The target is a secreted protein from Xanthomonas, and the sequence used here may be just one domain of it.

Target sequence: MVSSISGKKTRSLLFLVMAASVPSLGSAQSVQHAVNSRIISVAAGVRSLAFSANGKTVACYAVYANRSVAGPTLNSAVNYQVVSSSSSCRDQPYAVGYSVNFQPPSNKNMVFFRIDGAGRIAITEN

The starting binder is a 73-residue minibinder: DMFQQLPASKLDADAIEDAIEKYVEENGLSDDVSLRFEYDDGYARIWIDYSDEVSEESVDELALLLNALVAAQ

A model of the two together, with the target as the first chain:
Amino acid sequence: MVSSISGKKTRSLLFLVMAASVPSLGSAQSVQHAVNSRIISVAAGVRSLAFSANGKTVACYAVYANRSVAGPTLNSAVNYQVVSSSSSCRDQPYAVGYSVNFQPPSNKNMVFFRIDGAGRIAITEN
Amino acid sequence: DMFQQLPASKLDADAIEDAIEKYVEENGLSDDVSLRFEYDDGYARIWIDYSDEVSEESVDELALLLNALVAAQ
Repeated sequence: MVSSISGKKTRSLLFLVMAASVPSLGSAQSVQHAVNSRIISVAAGVRSLAFSANGKTVACYAVYANRSVAGPTLNSAVNYQVVSSSSSCRDQPYAVGYSVNFQPPSNKNMVFFRIDGAGRIAITEN
Repeated sequence: DMFQQLPASKLDADAIEDAIEKYVEENGLSDDVSLRFEYDDGYARIWIDYSDEVSEESVDELALLLNALVAAQ
């Protein structure tokens, strides 16, 4: 098996199922957990927040200054690269602003991606 | 949710984002509508996600607007 080197999870639905598999010998289990998000920006110059797994953009959101918008539902088994950009969403070319790596928590239901005036990304988990 | 699909190479995301932002702002829907792009196999899927606070009329207008923007690509 190619380990989780593609998009952290393989690029298939089967990988997502396997990533949610229970490692527990008893009733305790580590499962894939869906984490909702919101995107909150004060940056006048940021037009997008892109979410990538294994080097491939899986979702890109239009971002508006001084607004809160619904973000993606994220998978706790996936390590995302999250990129703010002055470019609108596009496949390529893409101007990278700031980038953070983020794996959603398995025990929270909501995260907030906060983009400051310089375009830096801070993440709070509820 | 509603979406449109087109080859990623034909996507003018600036134009689509600007038009949707204008509509959303003019209609007071900024917190209730998200515009997202998904890329796969050389195609882009463009989704408008909306809350249940968005009227059926606004959903219809957004669908028509997105269709027109994609057709103009």

The site centres on a target strand that includes C60, Y61 and A62. Nearby lie Y64, the positively charged R47 and R67, and a loop running from S88 to D91. The binder pairs its strand 2 with the target strand through backbone hydrogen bonds and rests helix 1 alongside.

All structures and outcomes here are computed predictions, with no lab measurement behind them. Each mutant is built on and compared with the baseline, the best design up to that point.

## Mutant 1: S30E/R36V

Binder S30, in a loop, rests against target R67, and binder R36, on strand 2, lies against target Y61. On a quick computational pass, S30E/R36V seems to hurt binding badly. No reliable pose emerges, and the baseline stands. Valine may be too short to cover the Y61 ring as arginine does, but this mutant cannot separate the two mutations.

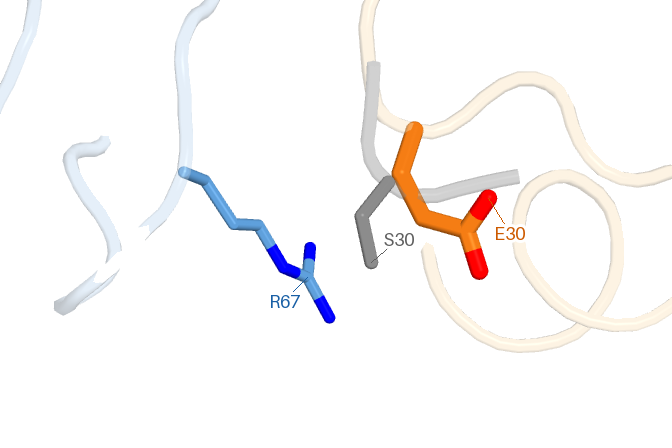
S30E beside target R67, with the old side chain in gray, the new one in orange and target residues in blue. Each close-up shows one of several predicted models, with close polar atoms joined by dashes; only those that persist from model to model count as bonds in the text.

## Mutant 2: E17W

Binder E17, on helix 1, forms a salt bridge with target R47 and touches target A62. The likely effect of E17W is much weaker predicted binding. The binder no longer docks convincingly, and the mutation is dropped. A large, mostly nonpolar ring may not fit where the helix meets the target.

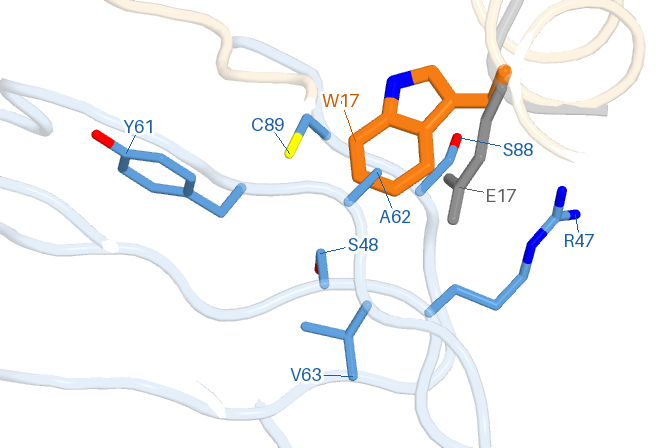
E17W overlaid on the baseline pose, near target R47, A62 and S88.

## Mutant 3: A13L/F37E

Binder A13, on helix 1, only grazes target S88 and C89. Binder F37, on strand 2, pairs its backbone with target C60 and sets its ring against C89. The model estimates that A13L/F37E greatly diminishes binding. The placement becomes uncertain, and neither mutation is kept. A charge in place of a packed ring is plausibly costly, though the larger leucine could also contribute.

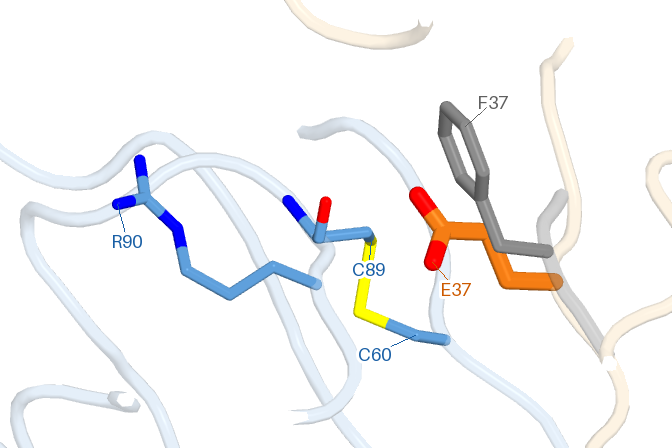
F37E overlaid on the baseline pose, near target C60, C89 and R90.

## Mutant 4: F37Y

F37Y adds only a hydroxyl to the binder ring that lies against target C89. Under this mutation, predicted affinity moves sharply downward. There is no trustworthy pose, so F37 stays. The spot may be too snug or too nonpolar for the extra oxygen.

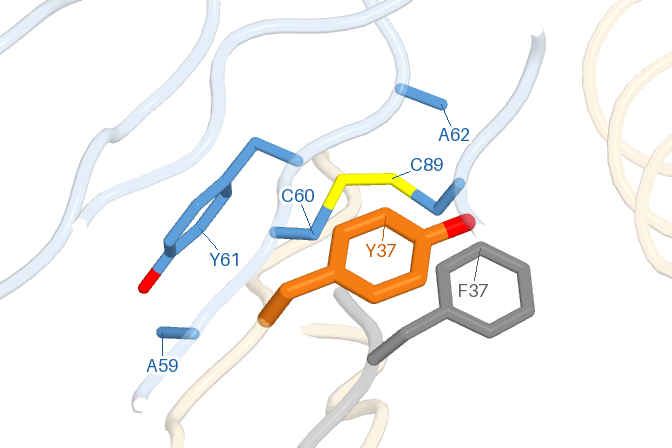
F37Y overlaid on the baseline pose, near target C60, A62 and C89.

## Mutant 5: Y39F

Binder Y39, further along strand 2, hydrogen-bonds to the backbone of target C89 and leans on target R90. With Y39F, the modelled complex seems far more tightly bound, and this becomes the baseline.

The pose shifts. F39 now packs against target C89, R90 and D91, and binder D14 gains a packing contact with target R47. Removing the hydroxyl probably lets the ring settle along the loop, which appears to be worth more than the lost hydrogen bond.

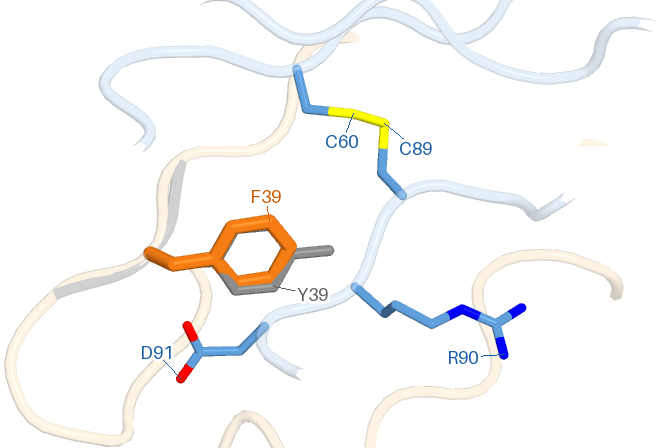
Y39F near target C89, R90 and D91, with the old binder overlaid on the new pose.

## Mutant 6: E17L

In the new baseline, binder E17 keeps its salt bridge with target R47, touches A62 and S88, and makes a backbone hydrogen bond to Y64. A quick pass predicts that E17L hurts binding severely. No dependable pose is found, and the mutation is discarded. Taken with E17W, this suggests that bulky hydrophobic groups suit this partly polar spot poorly.

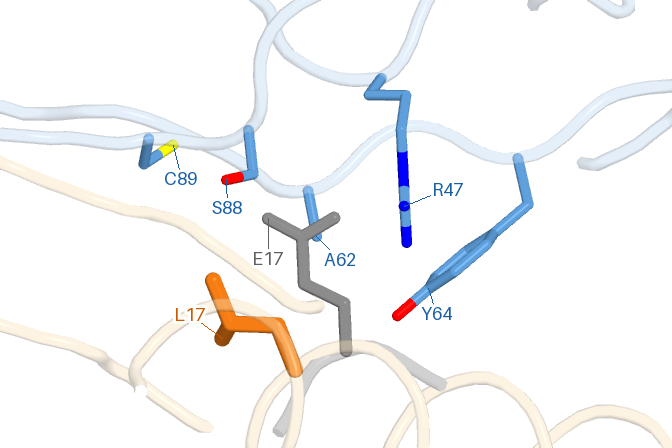
E17L overlaid on the baseline pose, near target R47, A62, Y64 and S88.

## Mutant 7: D31Q/S34L

Binder D31, in the loop before strand 2, makes hydrogen bonds involving backbone atoms with target K8, R38 and S68. Binder S34, on the strand, touches target Y61 and hydrogen-bonds to the backbone of A70. The expected effect of D31Q/S34L is that binding gets much weaker, so the baseline is unchanged.

In a shifted pose, Q31 only brushes target S68, while L34 sits against Y61 and V69. The new nonpolar contact apparently cannot replace the hydrogen bonds, though either mutation could be responsible.

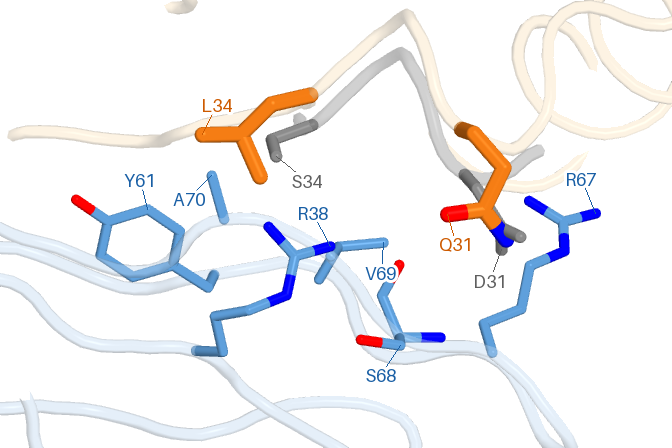
S34L and D31Q among target R38, Y61, S68, V69 and A70.

## Mutant 8: A13F/D32E

Binder A13 sits at the fringe of target S88 and C89, and binder D32, in the loop, forms a salt bridge with target K8. By the model's estimate, A13F/D32E strongly diminishes binding. The complex has no settled arrangement, and both mutations are dropped. Since D32E preserves the charge, crowding by phenylalanine is the more tempting explanation, but it is not tested alone.

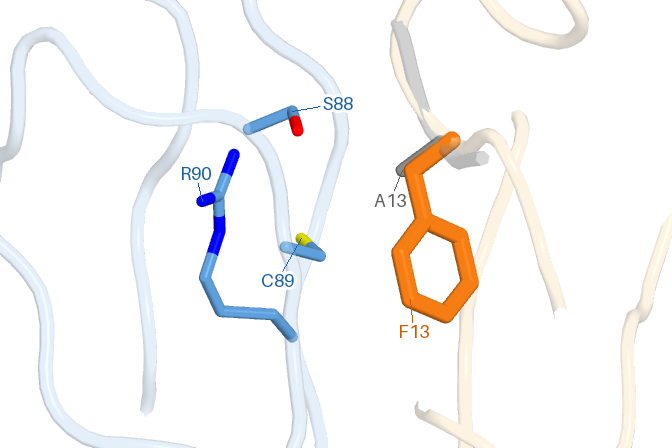
A13F overlaid on the baseline pose, near target S88, C89 and R90.

## Mutant 9: F37Y/Y50F

Binder F37 still pairs with target C60 and lies against C89, while binder Y50, on strand 3, touches target R11. Under F37Y/Y50F, computed affinity falls steeply, and the pair is not kept.

The pose moves. Y37 retains the backbone pairing and touches target C60, C89 and R90. F50 pairs its backbone with target R11 and touches R11 and L13. Binder A13 and E17 gain contacts with target R90, and binder A44 pairs with target V17. However, binder D14 loses its hold on target R47 and S88. The new contacts may come at the cost of a well-seated helix, and F37Y has already fared poorly alone.

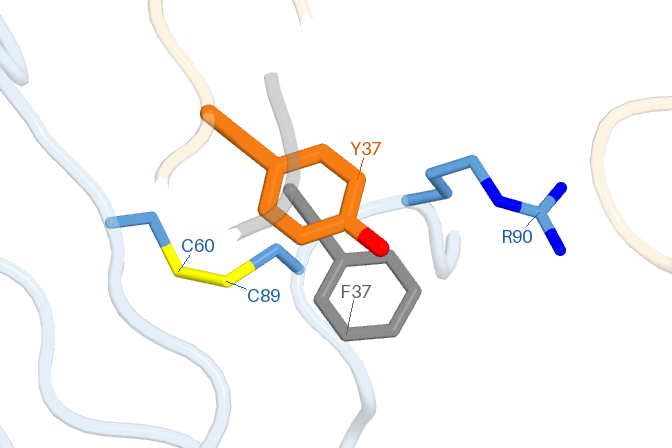
F37Y beside target C60, C89 and R90.

## Mutant 10: D14Y/F39M

Binder D14, on helix 1, packs and forms a salt bridge with target R47 and hydrogen-bonds to S88. Binder F39 covers target C89 to D91. With D14Y/F39M, the predicted complex seems far more loosely bound. No clear pose remains, and the baseline holds. Losing either the small acid or the flat ring could account for this.

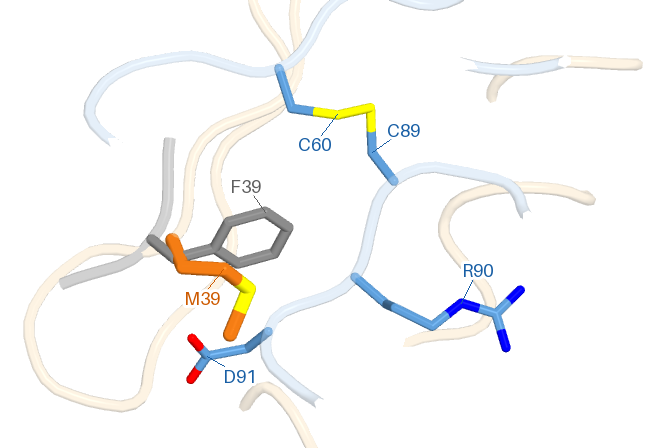
F39M overlaid on the baseline pose, near target C89, R90 and D91.

## Mutant 11: E17S/I46V

Binder E17 contacts target R47, A62, Y64 and S88, whereas binder I46, on strand 3, makes no lasting target contact. On a quick computational pass, E17S/I46V seems to help binding, and both mutations enter the baseline.

S17 gives up the salt bridge but keeps the backbone hydrogen bond to target Y64 and packs against that residue. V46 stays off the interface. As the pose shifts, binder R36 gains contact with target A59, and binder D14 stops packing against R47.

The E17 salt bridge is evidently dispensable here. A small polar residue may let the helix sit comfortably where leucine and tryptophan do not, although I46V could contribute from within the fold.

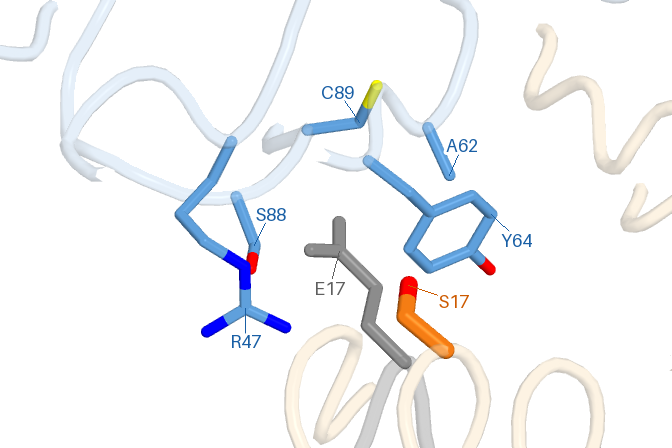
E17S near target R47, A62, Y64 and S88.

## Mutant 12: F39L

Binder F39 lies along target C89, R90 and D91. The likely effect of F39L is a large drop in predicted binding. The binder finds no convincing placement, so F39 stays. Hydrophobicity alone seems insufficient: of the residues tried here, a flat ring without a hydroxyl appears to match the loop best.

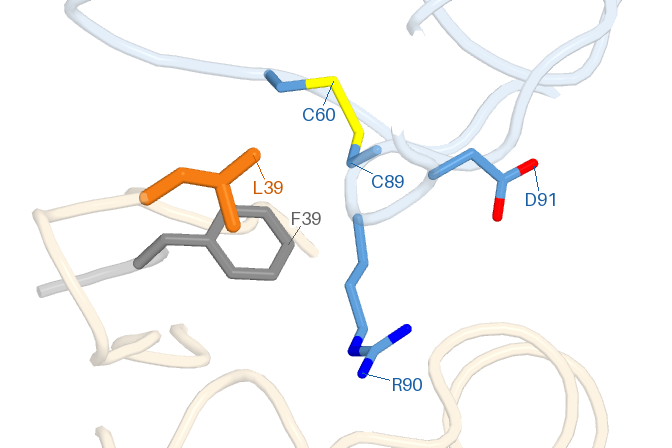
F39L beside target C60, C89, R90 and D91.

## Mutant 13: I48G

Binder I48, on strand 3, has no persistent contact with the target. The model estimates that I48G diminishes binding substantially, and it is dropped. G48 makes no lasting contact either, yet the pose shifts. The contacts do not explain the loss, but glycine may loosen the sheet that supports strand 2.

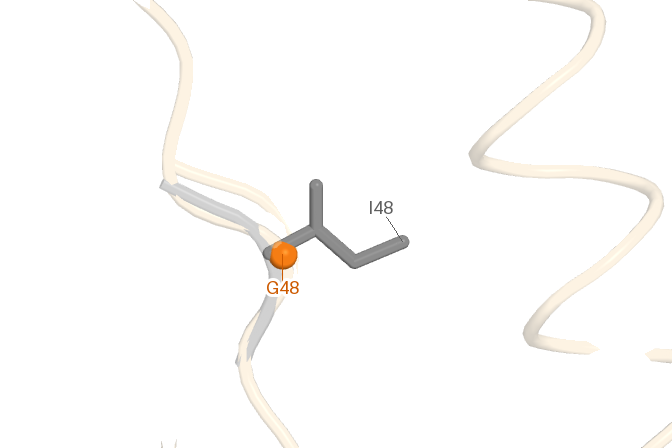
I48G with the old binder overlaid on the new pose, and no target residue close enough to draw.

## Mutant 14: S30E

Binder S30 still rests against target R67, and this time it is mutated alone. Under S30E, predicted affinity moves upward, giving a new baseline.

E30 also packs against R67. No salt bridge appears between them, but a longer, negative side chain plausibly suits the arginine. This points to R36V as the likelier problem in mutant 1, although the background has changed since then.

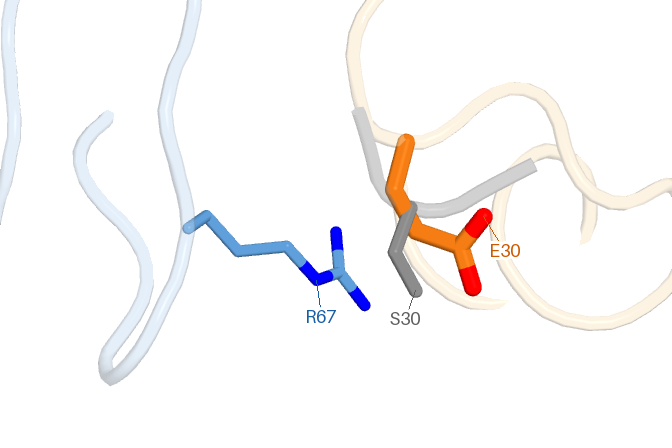
S30E beside target R67.

## Mutant 15: V59P/D60E

Binder V59 and D60 sit on helix 2, and neither holds a contact with the target. With V59P/D60E, the modelled complex seems much more loosely bound, and the pair is discarded. The new residues also stay off the interface, while the pose shifts. Contacts offer no explanation. Proline may distort the helix, but its effect is not isolated.

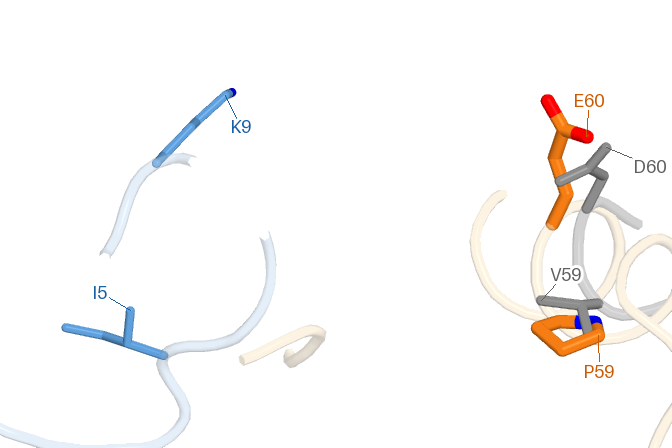
V59P and D60E, with target I5 and K9.

## Mutant 16: D1S/D49I

Binder D1, at the N terminus, grazes target K8 and K9, and binder D49, on strand 3, just reaches target Y61. A quick pass predicts that D1S/D49I helps binding, and both mutations are carried forward.

S1 has no stable contact, and I49 still only skims Y61, but binder R36 gains a hydrogen bond to that tyrosine. Isoleucine favors strands, and removing a nearby acid may free R36 to face the target. The credit cannot be divided between the two mutations.

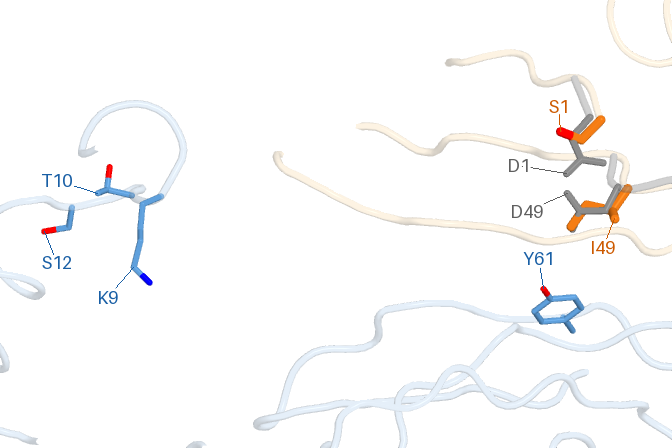
D1S and D49I, with target K9, T10, S12 and Y61.

## Mutant 17: D18Q

Binder D18, on helix 1, forms a salt bridge with target R47. The expected effect of D18Q is that binding gets neither appreciably stronger nor weaker, so the baseline keeps D18. Q18 has no regular target contact, and the salt bridge from binder D14 to R47 disappears too. These charge pairs may be exposed enough to water that they add little.

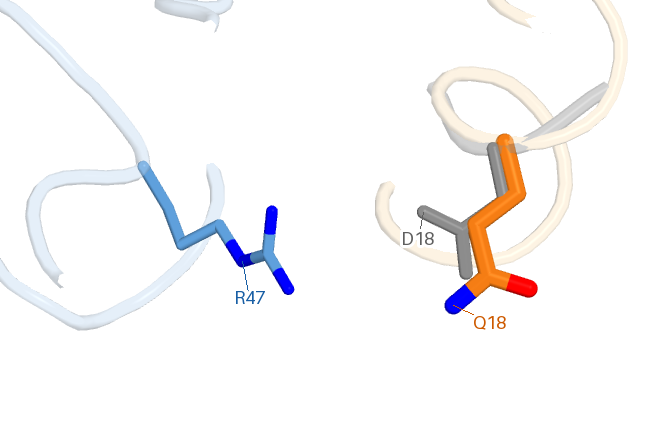
D18Q beside target R47.

## What the target wants

The best design is mutant 16, which carries D1S/E17S/S30E/Y39F/I46V/D49I. It has a confidently modelled interface and is predicted to bind far better than the starting binder.

Final sequence: SMFQQLPASKLDADAISDAIEKYVEENGLEDDVSLRFEFDDGYARVWIIYSDEVSEESVDELALLLNALVAAQ

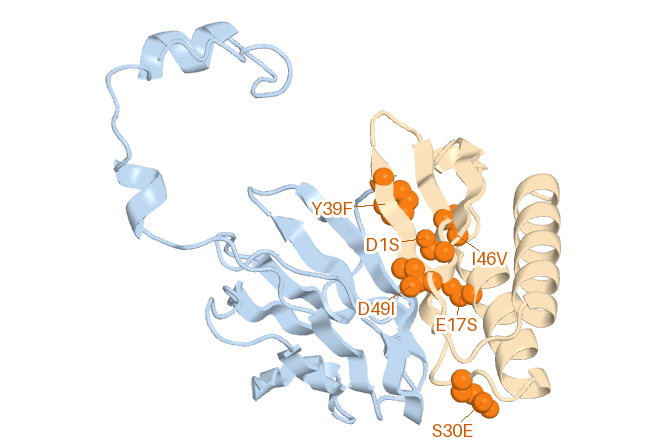
The whole final complex, with the target in pale blue, the binder in pale orange and side chains that differ from the start as orange spheres.

The predictions favor a binder whose strand 2 pairs with the target backbone, binder L35 with target A62 and binder F37 with target C60. They prefer phenylalanine at both binder positions 37 and 39, against the target's C89 loop. Tyrosine does worse at either, as does leucine at 39. The long binder R36 over target A59 and Y61 looks worth keeping, as do the hydrogen-bonding D31 and S34, though these are only tested in pairs of mutations.

On helix 1, the predictions favor a small polar residue at binder position 17, next to target Y64, with the caveat that S17 arrives together with V46. Acids complement the target's positive charges: binder E21, E25 and E30 gather at target R67, binder D40 meets target K56, and binder D14 and D18 face target R47. Of these, E30 shows a predicted gain on its own, while the salt bridges to R47 seem expendable.

The predictions argue against bulky hydrophobic residues at binder position 17 and, less certainly, at 13 and 14. They also disfavor glycine at binder position 48 and possibly proline in helix 2, which suggests that the fold behind the interface needs to stay firm.